A helical minibinder against a Bacillales thioredoxin

Target, a thioredoxin from Bacillales: MQRLYQLSEIKKMIQERALVLLLIKTNQCGVCESIQAKAAGLLESYAGVKGIYVFMEDAPDTAAEYLALSAPTLLLFCQGKEVYRESRFVRFDELEKVLQRYEEALGNL

Starting minibinder, 66 residues: FEELLRELAGDPFLNEEERRIVDFFLDLFEEALENGPVSEEYFREFKAEGDRELAIVREQVRARNQ

The site on the target combined loop residues Gln28, Cys29 and Arg88 to Arg91 with helical residues Gly30, Val31, Glu33, Ser34, Ile35, Ala37, Lys38 and Phe92. The binder met it with its second helix, including positions 20 to 32, and its third, including positions 42 to 53. Every structure here was computed, and every outcome was inferred from those models, without measurement. Each step altered the baseline, the best design up to then. Residues below belong to the binder unless assigned to the target.

The first step put glutamine in place of Glu45, and the modelled interface improved. The glutamate had hydrogen-bonded to the backbone of target Gly30. Glutamine kept that bond and added bonds to target Gln28 and the Cys29 backbone, perhaps because an amide can donate as well as accept. Glu49 exchanged its salt bridge with target Arg88 for a bond to the backbone of target Val31. This variant became the baseline.

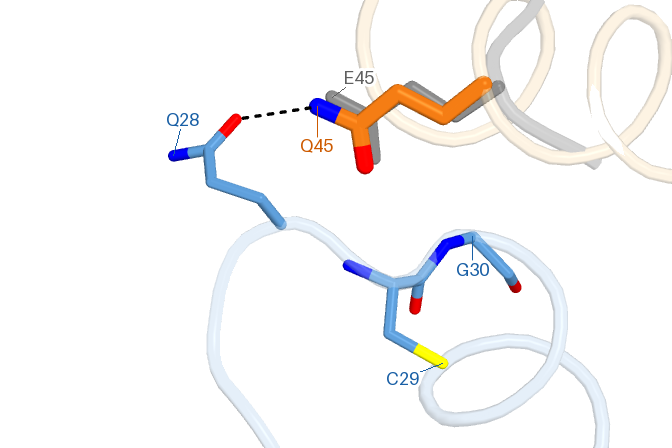
Glutamine (orange) in place of Glu45 (gray), with target Gln28, Cys29 and Gly30 (blue). Dashes in these pictures mark polar contacts in a single prediction; the text counts only contacts that most of the models share.

With isoleucine in place of Phe24 and lysine in place of Tyr42, the modelled interface deteriorated sharply. Phe24 had lain against target Val31, Ile35, Phe89 and Val90, and Tyr42 against target Glu33. The variant could not be placed reliably. Isoleucine may have filled the hydrophobic patch poorly, although its effect was inseparable from the lysine's.

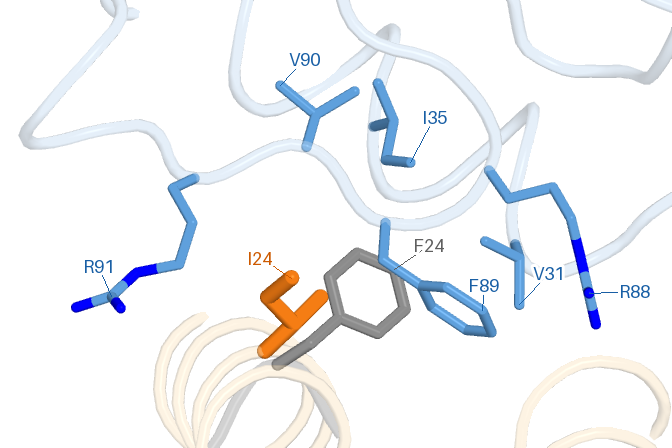
Isoleucine in place of Phe24, with target Val31, Ile35 and Arg88 to Arg91.

Tryptophan in place of both Arg20 and Gln45 caused a large deterioration, leaving no dependable model of the complex. Arg20 had formed a salt bridge with target Glu86 and a hydrogen bond to the backbone of target Phe89. Bulky rings probably could not reproduce the polar contacts at one or both positions.

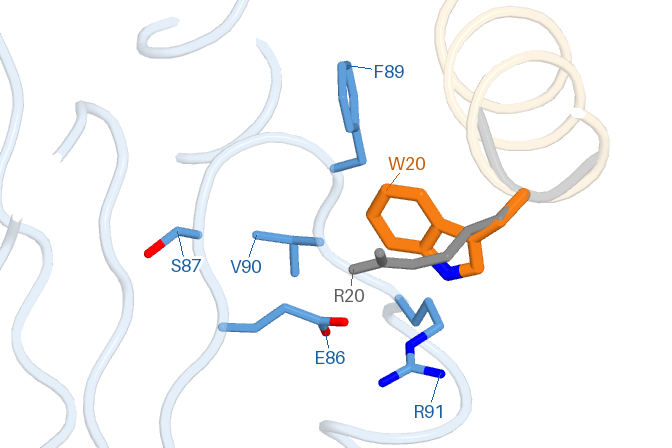
Tryptophan in place of Arg20, overlaid on the earlier pose, with target Glu86, Ser87 and Phe89 to Arg91.

Leucine in place of Phe24 and alanine in place of Phe46 made the modelled interface much worse, and its geometry became uncertain. Phe46 had covered target Gly30, Val31 and Ser34. Shrinking both side chains presumably removed too much nonpolar surface around target Val31.

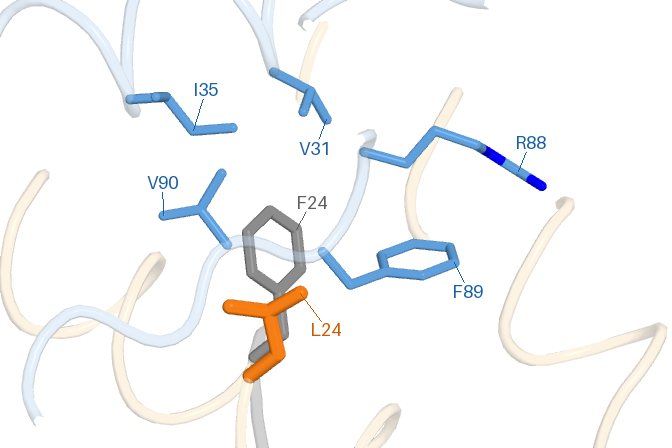
Leucine in place of Phe24, overlaid on the earlier pose, with target Val31, Ile35 and Arg88 to Val90.

The next step put glutamate in place of Arg20 and leucine in place of Phe46, and the modelled interface deteriorated. The binder sat differently, with Glu20 making no lasting contact and Leu46 lying against target Phe89. Either the charge reversal near target Glu86 or the loss of the ring could have prompted the shift.

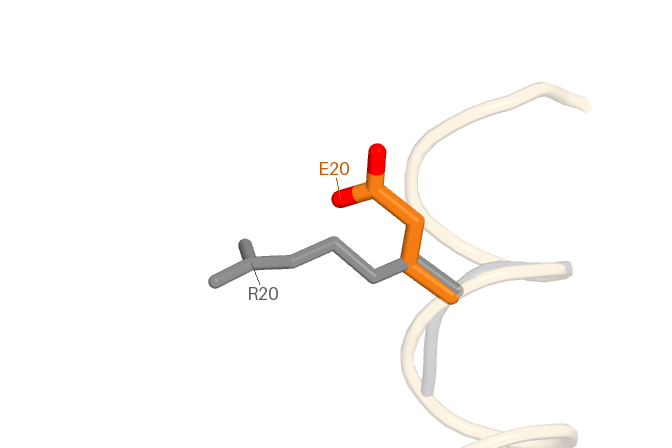
Glutamate in place of Arg20, with the old binder overlaid on the new pose.

Aspartate in place of Glu31, together with asparagine in place of Ala32, improved the modelled interface. Glu31 had only grazed target Lys38, whereas the shorter acid rested against it. Asn32 hydrogen-bonded to target Ser34, which alanine's methyl group could not do. Leu28 also reached target Ile35, while Arg20 lost its backbone bond. Both substitutions were carried forward, their separate contributions unresolved.

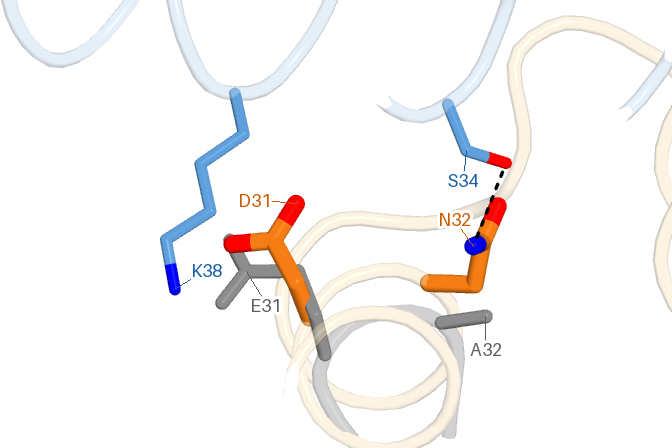
Aspartate in place of Glu31 and asparagine in place of Ala32, with target Ser34 and Lys38.

With isoleucine in place of Phe25, the modelled interface deteriorated greatly. The ring had touched target Val31 and Phe89, and isoleucine held neither. Val38 also parted from target Glu33, and Gln45 lost contacts with target Gln28 and Cys29. Hydrophobicity alone was apparently insufficient without the ring's reach.

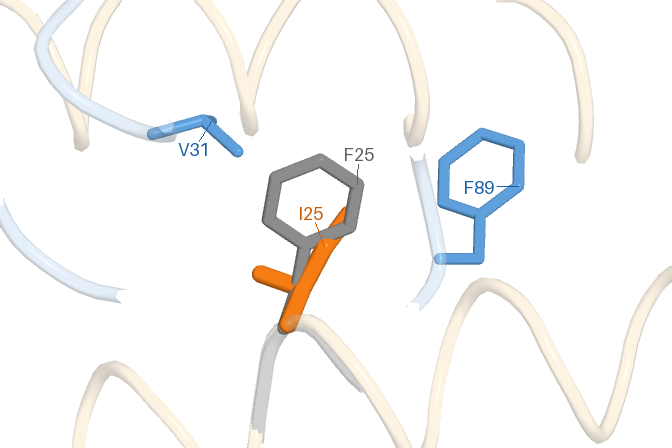
Isoleucine in place of Phe25, with target Val31 and Phe89.

Glutamine in place of Asn32 and valine in place of Tyr42 gave a better modelled interface and a new baseline. Gln32 preserved the bond to target Ser34, and Val42 stayed against target Glu33 while Glu49 took over the packing against target Gly30. Val38 lost its contact with target Glu33, and Gln45 its packing against target Gln28 and bond to target Cys29. These contacts did not readily explain the gain.

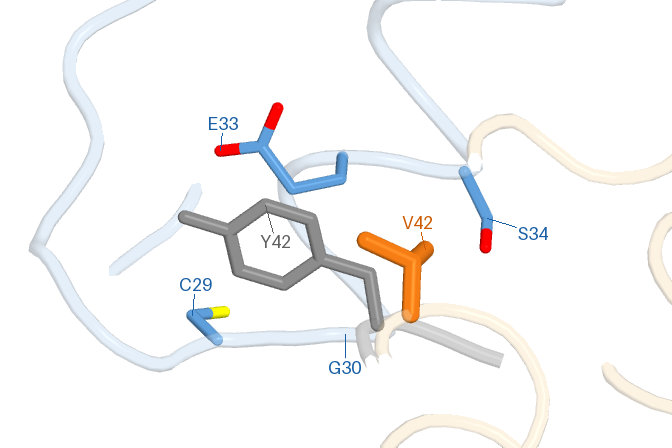
Valine in place of Tyr42, with target Cys29, Gly30, Glu33 and Ser34.

Threonine in place of Phe46 brought a steep deterioration in the modelled interface. The hydroxyl side chain hydrogen-bonded to target Ser34 and the Gly30 backbone, but the ring's packing was gone, and Leu28 withdrew from target Lys38 and Phe92. New polar bonds seemed a poor exchange for a broad face over the target's glycine.

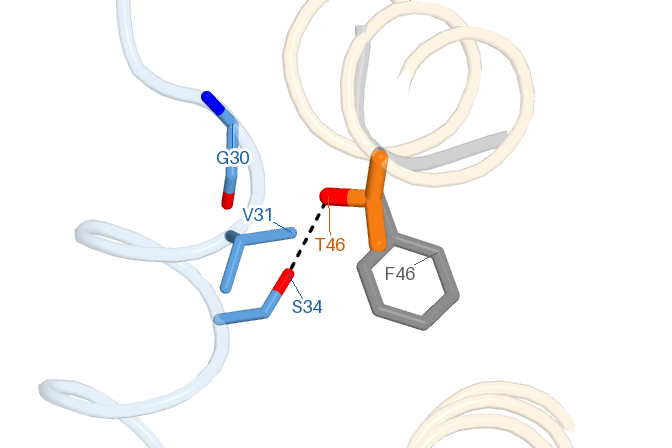
Threonine in place of Phe46, with target Gly30, Val31 and Ser34.

When tyrosine stood in place of Phe25 and methionine in place of Phe46, the modelled interface deteriorated severely. Tyr25 still met target Val31 and Phe89, and Met46 still met target Gly30 and Val31, though not Ser34. Leu28 again lost target Lys38 and Phe92. The added hydroxyl, the flexible methionine or both may have disturbed a close fit.

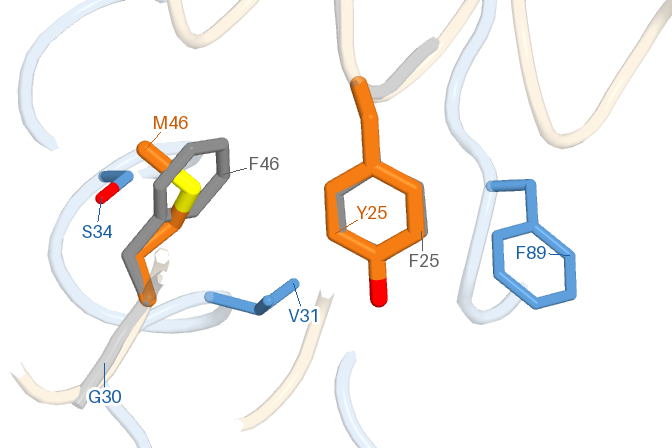
Methionine in place of Phe46 and tyrosine in place of Phe25, with target Gly30, Val31, Ser34 and Phe89.

Proline in place of Gly36, in the loop between the two contacting helices, worsened the modelled interface. Neither residue touched the target consistently, yet Gln45 lost its bond to target Gly30. The effect was probably indirect, with proline restricting a loop that positioned the third helix.

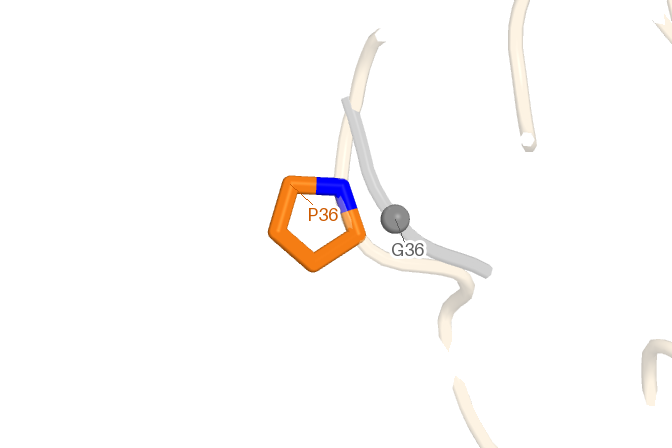
Proline in place of Gly36, with no target residue near enough to be drawn.

With tyrosine in place of Phe24 and serine in place of Phe46, the modelled interface deteriorated markedly, and no trustworthy arrangement emerged. A hydroxyl facing the hydrophobic patch around target Ile35 may have been costly, as may the loss of the ring over target Gly30.

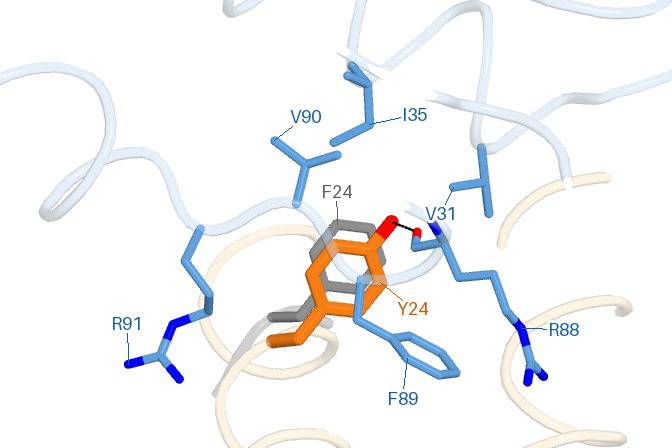
Tyrosine in place of Phe24, with target Val31, Ile35 and Arg88 to Arg91.

Tyrosine in place of Phe24 was then paired with tryptophan in place of Phe46, and the deterioration was again large, with the binder's position unresolved. Keeping both residues aromatic was therefore not enough. The polarity of one or the bulk of the other may have spoiled their shared packing against target Val31.

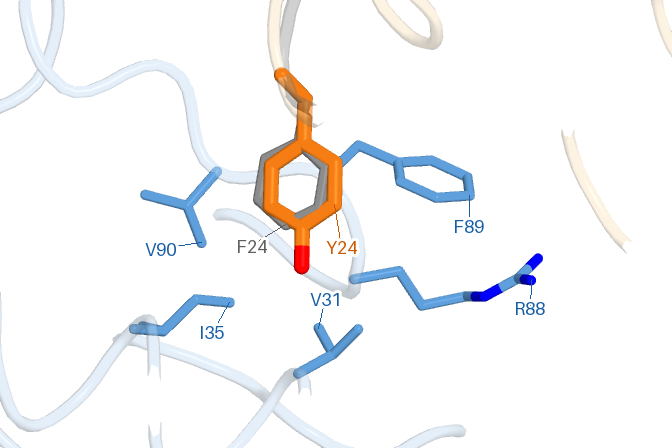
Tyrosine in place of Phe24, overlaid on the earlier pose, with target Val31, Ile35 and Arg88 to Val90.

Isoleucine in place of both Asp27 and Gln45 led to a poorer modelled interface. A salt bridge to target Lys38 and a hydrogen bond to target Gly30 each gave way to simple packing. Asp31 took up a bridge to that lysine and Phe24 reached target Phe92, but these gains apparently did not compensate.

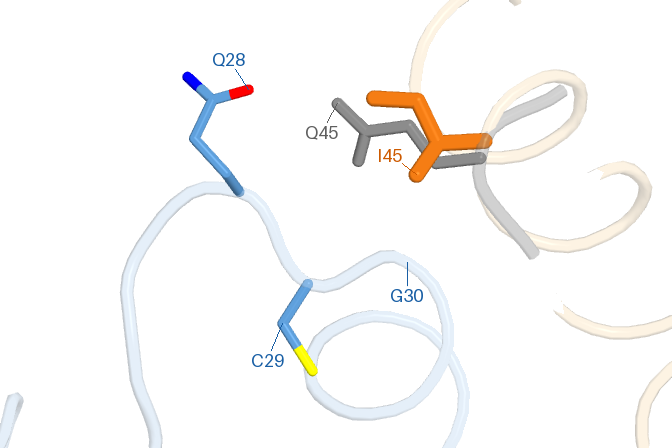
Isoleucine in place of Gln45, with target Gln28, Cys29 and Gly30.

Tyrosine in place of Phe29 and lysine in place of Gln45 left the modelled interface essentially unchanged, and the baseline stood. Neither ring at position 29 engaged the target steadily. Lys45 hydrogen-bonded to target Gln28 instead of the Gly30 backbone, suggesting that one polar contact could stand in for another.

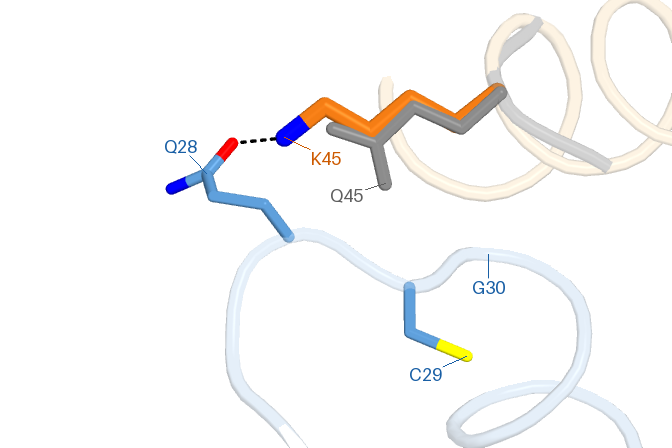
Lysine in place of Gln45, with target Gln28, Cys29 and Gly30.

With leucine in place of Gln45 and methionine in place of Glu49, the modelled interface deteriorated heavily, and the binder could not be located with confidence. Both original residues had hydrogen-bonded to the backbone of target Gly30, and Glu49 also to that of target Val31. Nonpolar replacements probably left those backbone groups without partners.

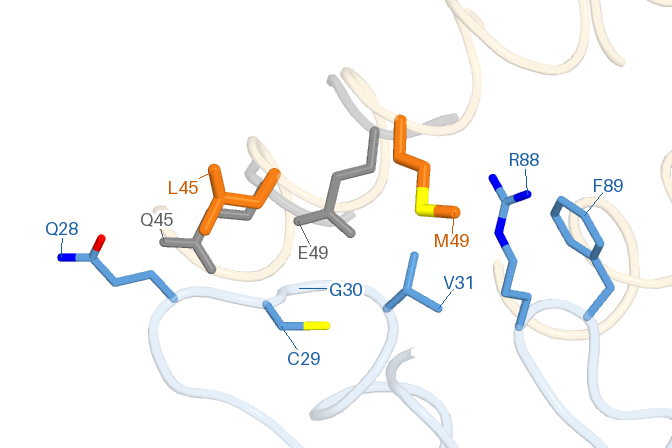
Methionine in place of Glu49 and leucine in place of Gln45, with target Gln28 to Val31, Arg88 and Phe89.

The best design in the series was that of the eighth step, whose modelled interface was far better than the starting one. It carried aspartate in place of Glu31, glutamine in place of Ala32, valine in place of Tyr42 and glutamine in place of Glu45.

Its sequence was: FEELLRELAGDPFLNEEERRIVDFFLDLFEDQLENGPVSEEVFRQFKAEGDRELAIVREQVRARNQ

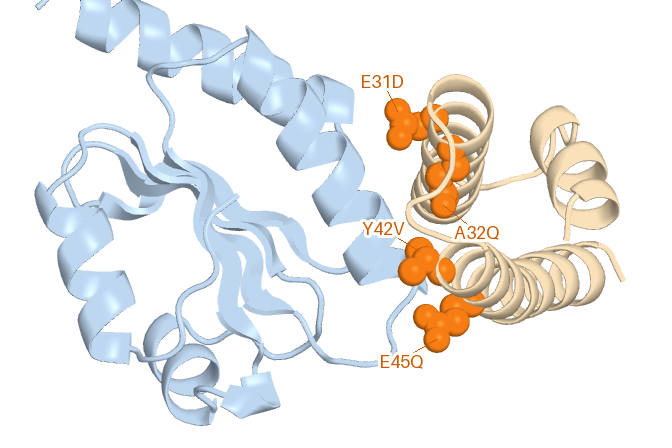
The final complex, with the target pale blue, the binder pale orange and side chains that differ from the start as orange spheres.

The predictions favored a core of phenylalanines at positions 24, 25 and 46, gathered around target Val31 and extending to target Gly30, Ile35 and Phe89, with Ile21 and Leu28 packing alongside. Single substitutions supported the importance of Phe25 and Phe46, whereas Phe24 was only ever changed with another residue.

Around that core they favored mostly polar side chains: a hydrogen-bond donor such as glutamine at 45, glutamate at 49 against the backbone of target Gly30 and Val31, an amide at 32 for target Ser34, and acids at 27 and 31 beside target Lys38. Valine sufficed at 42. Arg20 remained in the best design, as did the untested Glu53, paired with target Arg88. The predictions disfavored proline at 36 and, largely on the evidence of paired substitutions, nonpolar residues at the polar rim and smaller, bulkier or more polar replacements for the core phenylalanines.